Engineer: The target is a phage protein from Acetobacteraceae: MSNIPDSITLDDGRKLTLRELDPGDQLDLIEAAGSAMNSEAAGAWMGYAQMIASVTAIDDVPEQMPITKEEIKKLARKLGNAGVLAVQRTLYPEKQKEPGVADGSLSEEAATAKN

The starting nanobody, numbered sequentially along its chain, is: DVQLVESGGGLVQPGGSLRLSCAASGDISSFINVGWYRQAPGKQRELVATIFSQGLIIYADSVKGRFTISRDNAKNTVYLQMNSLRPEDTAVYYCNAVSPGNSLFMPQYWGQGTLVTVSS

This is the structural model for those sequences.
Amino acid sequence: MSNIPDSITLDDGRKLTLRELDPGDQLDLIEAAGSAMNSEAAGAWMGYAQMIASVTAIDDVPEQMPITKEEIKKLARKLGNAGVLAVQRTLYPEKQKEPGVADGSLSEEAATAKN
Amino acid sequence: DVQLVESGGGLVQPGGSLRLSCAASGDISSFINVGWYRQAPGKQRELVATIFSQGLIIYADSVKGRFTISRDNAKNTVYLQMNSLRPEDTAVYYCNAVSPGNSLFMPQYWGQGTLVTVSS
């Protein structure tokens, strides 16, 4: 996540401006979740909320940080499936496949880490 | 394709300690979060603790100060240290991982669960 671009352009032409959430933003999302944090959906809800709250502007029109469930849902609906998926792929890019040689068969470095 | 295997459950007296382990078959750093949920008889499954890839940790109020979640990315394992156990902590404990996936939905993966019994 250290290399999040300042913005992305969706296939539908929209431009999304992105930011990294700080600890204060994370606490705001936890408070917004309310009773969802007591349920088995807590992790999924927070993951979704974090992706949605990472968007600070759509086509250079600012979006306020959503701090309530209703505000998070409203922004999610505005982004739509395409918007949320684009943010998801940006924050969690697919990892490159490891070479077969590095697939644990060459753990020579583990000999120094055996301490 | 993700498998989660819990271990470390058992029978313990009140005030005792247990350490749960959740070993993942994949790269644990690639999940959005990995954590522990529990289900007591007749109750809904509830969050106990979860740790996010960026390091944020969330605890349920009922376990704060008694339980500690941690992870070892090299071993692809998440731990739950449970201290000062109470009969109310009796439940089946489940490991859960939330993946970003490659579609709109974020898949959740669940382990089979490990029973913790705190008997008075």
């Amino acid at each position: 996540m250290s290399n999040i671009p300042d913005s992305i352009t969706l296939d539908d032409g929209r431009k999304l401006t992105l930011r990294e959430l700080d600890p204060g933003d994370q606490l705001d999302l936890i408070e917004a979740a309310g009773s969802a944090m007591n349920s088995e959906a807590a992790g999924a809800w927070m993951g979704y909320a974090q992706m949605i709250a990472s968007v600070t502007a759509i086509d250079d029109v600012p979006e306020q940080m959503p701090i309530t469930k209703e505000e998070i849902k409203k922004l999610a609906r505005k982004l739509g499936n395409a918007g949320v998926l684009a943010v998801q792929r940006t924050l969690y890019p697919e990892k490159q496949k490891e070479p077969g040689v590095a697939d644990g068969s060459l753990s020579e470095e583990a000999a120094t880490a055996k301490n | 394709d993700v498998q989660l295997v819990e271990s470390g459950g058992g029978l313990v007296q009140p005030g005792g300690s247990l350490r749960l382990s959740c070993a993942a078959s994949g790269d644990i750093s690639s999940f959005i979060n990995v954590g522990w949920y529990r289900q007591a008889p007749g109750k809904q499954r509830e969050l106990v603790a979860t740790i996010f890839s960026q390091g944020l940790i969330i605890y349920a109020d009922s376990v704060k100060g008694r339980f500690t979640i941690s992870r070892d990315n090299a071993k692809n394992t998440v731990y739950l240290q449970m201290n000062s156990l109470r009969p109310e902590d009796t439940a089946v404990y489940y490991c859960n991982a939330v993946s970003p996936g490659n579609s709109l939905f974020m898949p959740q993966y669940w382990g089979q669960g490990t029973l913790v019994t705190v008997s008075s």

All structures and binding effects here are computed rather than measured.

The first step is N33T. In the binder's CDR1, Asn33 rests against target Gly43 and hydrogen-bonds to its backbone. Does the substitution make binding less effective?

Analyst: Yes, predicted binding is less effective, and no reliable pose emerges. Threonine is probably too short to reach that backbone.

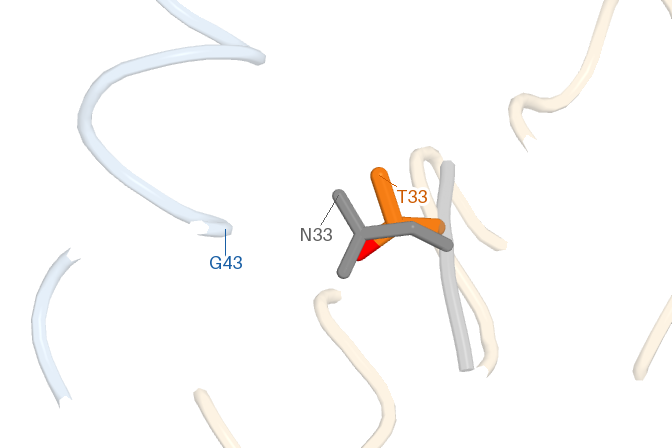
N33T beside target Gly43, with the old side chain gray, the new one orange and the target blue. In every panel, a dashed line is a polar contact in that particular model; a bond that most other predictions lack is treated as absent in the text.

Engineer: Binder Ser30, also in CDR1, has no steady target contact. Would S30A help or hurt?

Analyst: Neither, in the predictions. Alanine also finds no steady partner, so the hydroxyl seems dispensable. The pose shifts, adding a backbone hydrogen bond between binder Leu104 and target Tyr48, but the starting design remains the incumbent.

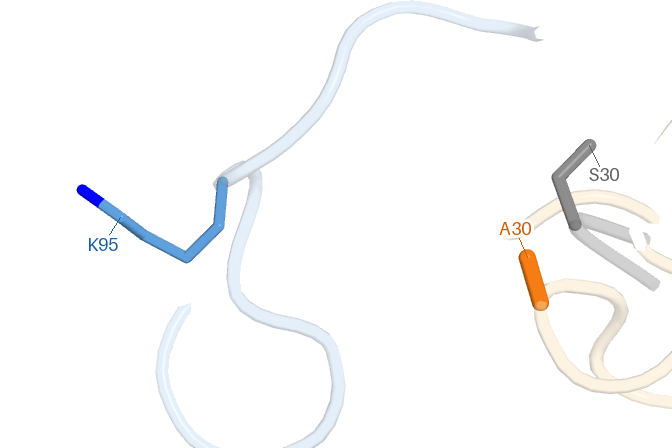
S30A with target Lys95.

Engineer: In CDR3, binder Pro100 lies against target Tyr92 and makes a backbone hydrogen bond to target Gln88. P100E would impair recognition: true?

Analyst: True, predicted recognition is severely impaired, with no dependable pose. Replacing a rigid ring with a flexible, charged chain may loosen the loop and suit the aromatic neighbor poorly.

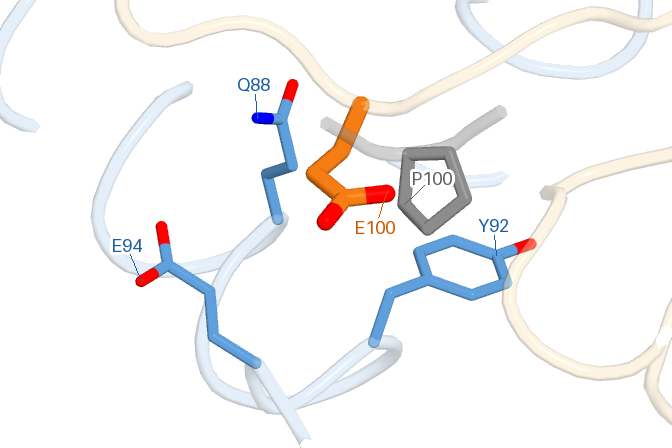
P100E with target Gln88, Tyr92 and Glu94.

Engineer: Binder Phe52, in CDR2, sits against target Met46 and Gln50. Is binding better with F52T?

Analyst: No, it is predicted to be worse, and the binder's placement becomes uncertain. Small, polar threonine probably cannot cover the helix surface as the ring does.

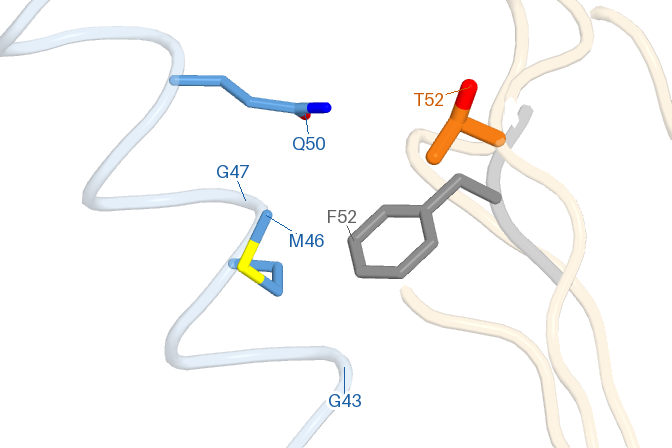
F52T with target Gly43, Met46, Gly47 and Gln50.

Engineer: How is binding affected by F52L with S53Y? These replace the same ring and binder Ser53, which grazes target Tyr92.

Analyst: Negatively, by prediction, with no convincing pose. Leucine may be a poor substitute for a flat ring, though the bulky tyrosine could also be responsible.

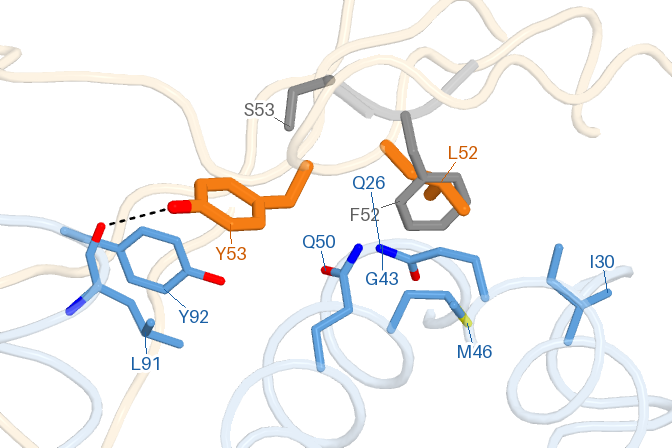
F52L and S53Y with target residues including Met46, Gln50 and Tyr92.

Engineer: N33H replaces the binder asparagine that bonds to target Gly43. Does binding go down?

Analyst: Yes, predicted binding falls sharply, and no trustworthy pose appears. Histidine's ring may be too bulky this close to the target backbone.

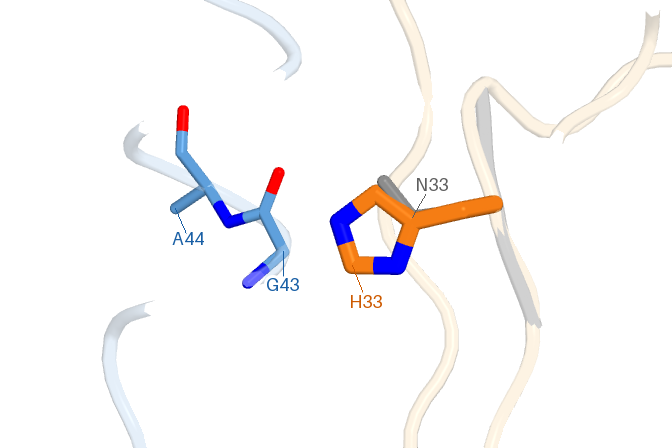
N33H laid onto the earlier pose, with target Gly43 and Ala44.

Engineer: Back at binder Pro100, which contacts target Gln88 and Tyr92, does P100Q make the binder less effective?

Analyst: Yes, it is expected to bind less effectively. Glutamine keeps both contacts in a shifted pose, so they don't explain the loss. Since glutamate also fares poorly, proline's rigidity probably matters, with charge perhaps an extra penalty.

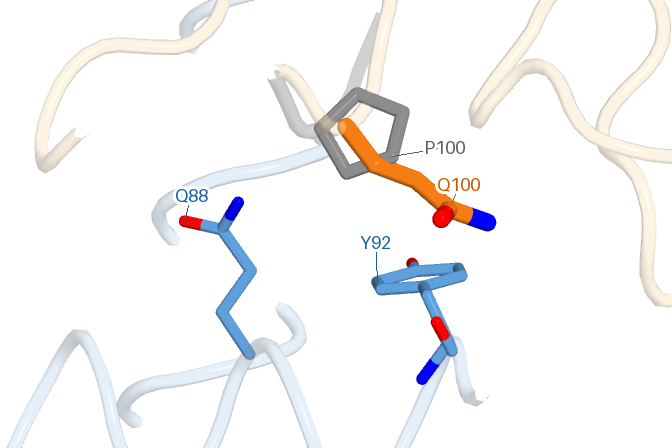
P100Q with target Gln88 and Tyr92, the old binder laid onto the new pose.

Engineer: Would N33S, shortening the binder side chain that meets target Gly43, help or hurt?

Analyst: Hurt, the predictions say. Serine only brushes Gly43, without the hydrogen bond. Binder Phe52 trades target Gln50 for Gly43, and binder Ile58 loses target Met46. Asparagine seems to offer a reach and shape that serine, threonine and histidine don't match.

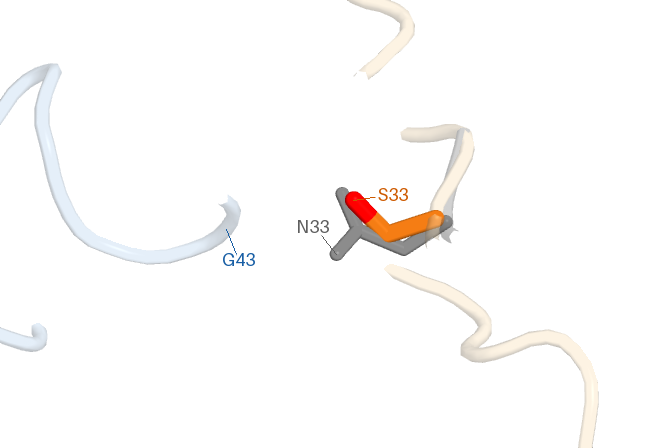
N33S with target Gly43, the old binder laid onto the new pose.

Engineer: Binder Phe52 covers target Met46 and Gln50, while binder Asn102 in CDR3 skims target Gln88 and Arg89. Is it true that F52I with N102W would impair recognition?

Analyst: True, modelled recognition is impaired, and the pose is unresolved. That fits a need for the ring at 52, but tryptophan's share cannot be separated.

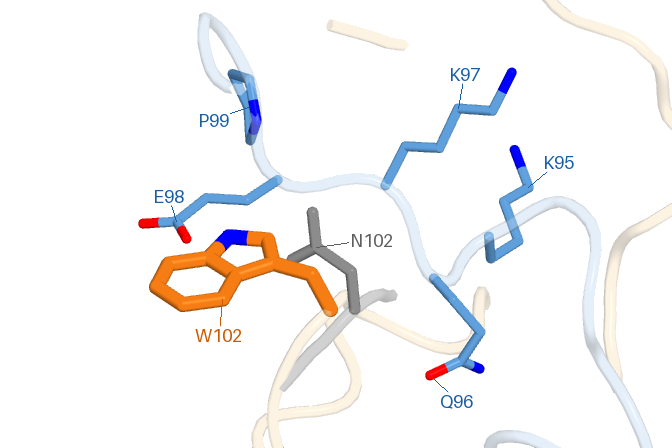
N102W with target Lys95 through Pro99.

Engineer: Binder Ser53 has only its faint contact with target Tyr92. Does the nanobody bind better with S53T?

Analyst: No, predicted binding is about the same. The pose shifts and threonine has no steady partner, suggesting that the faint contact contributes little.

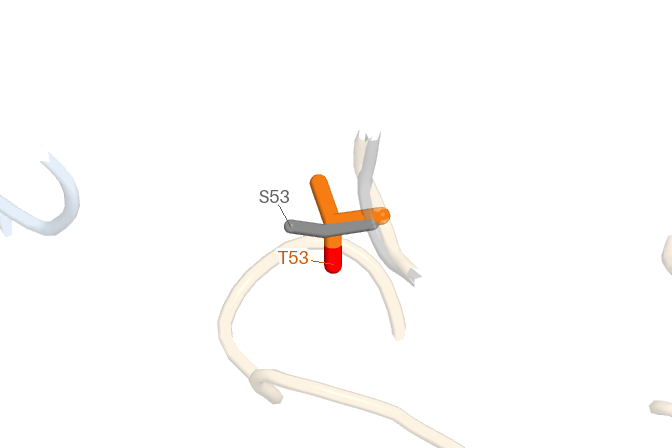
S53T, the old binder laid onto the new pose, with no target residue close enough to draw.

Engineer: How do S30R and G101I together affect binding? Binder Ser30 lacks a steady partner, and binder Gly101 in CDR3 just grazes target Gln88.

Analyst: Hardly at all, as modelled. In a shifted pose, Arg30 meets target Glu94 and Ile101 makes a backbone hydrogen bond to Gln88, while binder Ser103 loses its own. The gains and loss may cancel.

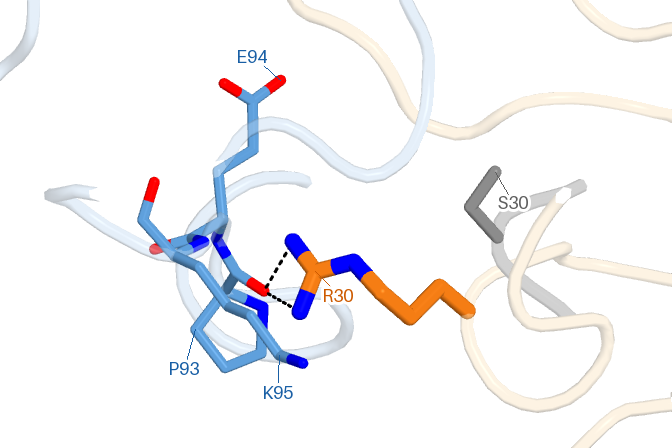
S30R with target Pro93, Glu94 and Lys95.

Engineer: In the incumbent, Ser103 still has that backbone bond to target Gln88. Does binding drop after S103M?

Analyst: No, it is predicted to stay level. Methionine loses the bond and only brushes target Leu85. As the pose shifts, binder Leu104 leaves target Asn81 and Val84, but binder Phe105 gains a backbone hydrogen bond to target Tyr48, perhaps compensating. The starting design is still the incumbent.

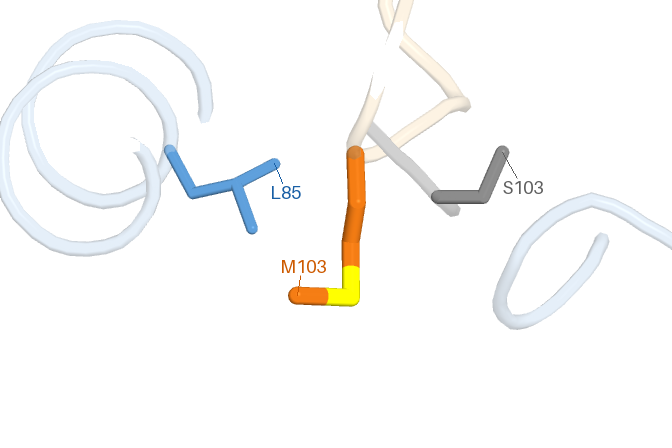
S103M with target Leu85, the old binder laid onto the new pose.

Engineer: Binder Ile32 in CDR1 leans on target Tyr92, and binder Met106 in CDR3 on target Ala44, Tyr48 and Met51. Do I32V and M106L make binding less effective?

Analyst: No, more effective by prediction, and this becomes the incumbent. The pose shifts, with Val32 keeping Tyr92 and Leu106 meeting target Gly47, Tyr48 and Met51. Less flexible leucine may fit that helix better, or smaller valine may allow a closer approach. Neither substitution is tested alone.

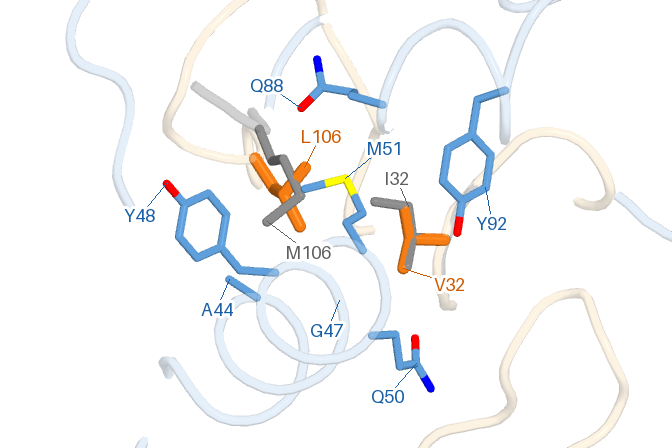
M106L and I32V with target residues including Gly47, Tyr48, Met51 and Tyr92, the old binder laid onto the new pose.

Engineer: Binder Asn102 now lightly touches target Leu85, Gln88 and Arg89. Would N102A help or hurt?

Analyst: Neither, really, in the predictions, so the incumbent stays. Alanine still skims Leu85 and Arg89, while binder Pro100 loses its backbone bond to Gln88. The amide at 102 appears to add little.

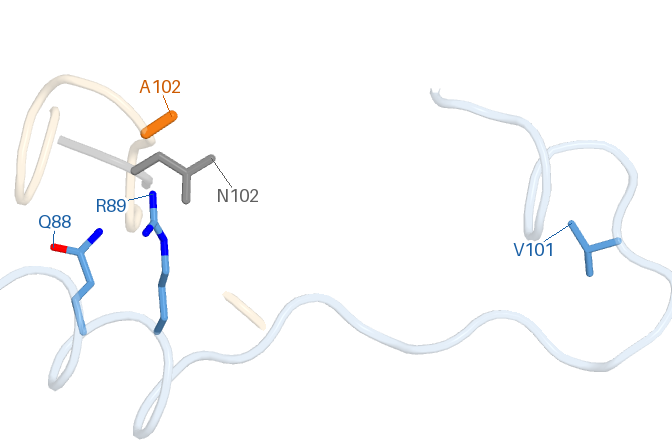
N102A with target Gln88, Arg89 and Val101.

Engineer: Binder Phe31 in CDR1 makes no lasting target contact. F31L would impair recognition: true?

Analyst: Not true. Predicted recognition improves, and the substitution joins the incumbent. Leucine merely grazes target Tyr92, which hardly explains the gain. A smaller side chain may let the loop settle more favorably.

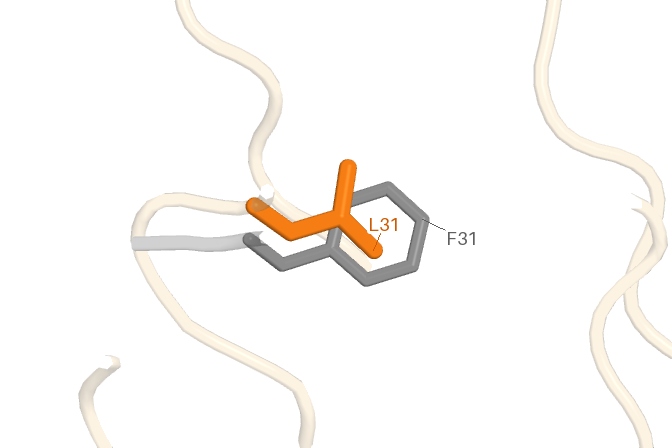
F31L, with no target residue close enough to draw.

Engineer: Binder Leu104 in CDR3 rests on target Tyr48, Asn81 and Val84. Is binding better with L104P?

Analyst: Yes, it is predicted to be far better, and the substitution is kept. Proline retains Asn81 and Val84 but gives up Tyr48, while binder Leu106 gains contact with target Gln88. Proline restricts the backbone and may hold CDR3 in a shape that fits these helices.

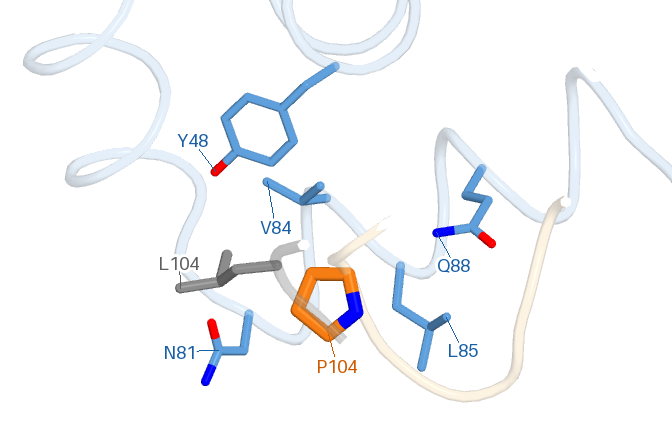
L104P with target Tyr48, Asn81, Val84, Leu85 and Gln88.

Engineer: Which design is best overall?

Analyst: The one carrying F31L, I32V, L104P and M106L. It has a confidently modelled interface and is predicted to bind far better than the start: DVQLVESGGGLVQPGGSLRLSCAASGDISSLVNVGWYRQAPGKQRELVATIFSQGLIIYADSVKGRFTISRDNAKNTVYLQMNSLRPEDTAVYYCNAVSPGNSPFLPQYWGQGTLVTVSS

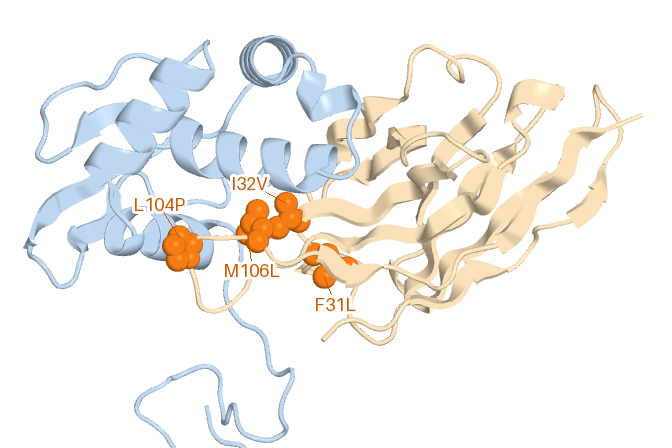
The final complex, with the target pale blue, the binder pale orange and the changed side chains as orange spheres.

Engineer: What does this target want from a binder?

Analyst: The predictions favor asparagine at binder position 33, bonding to the backbone of target Gly43, and phenylalanine at 52, covering target Met46 and Gln50. In CDR3 they favor rigid prolines at 100, against target Gln88 and Tyr92, and at 104, against target Asn81 and Val84. They also favor modest aliphatic side chains on the binder: Leu31, and Val32 with Leu106 as a pair.

Other modelled contacts persist but go untested. Framework Tyr37, Arg45 and Trp110 gather around target Glu40, with the arginine forming a salt bridge, and binder Ile58 meets target Ile30, Met37 and Met46.

The predictions argue against shorter or bulkier residues at binder position 33, flexible polar or charged ones at 100, and removing the ring at 52. The substitutions tried at 30, 101 and 103, like S53T and N102A, appear tolerated but bring no expected gain.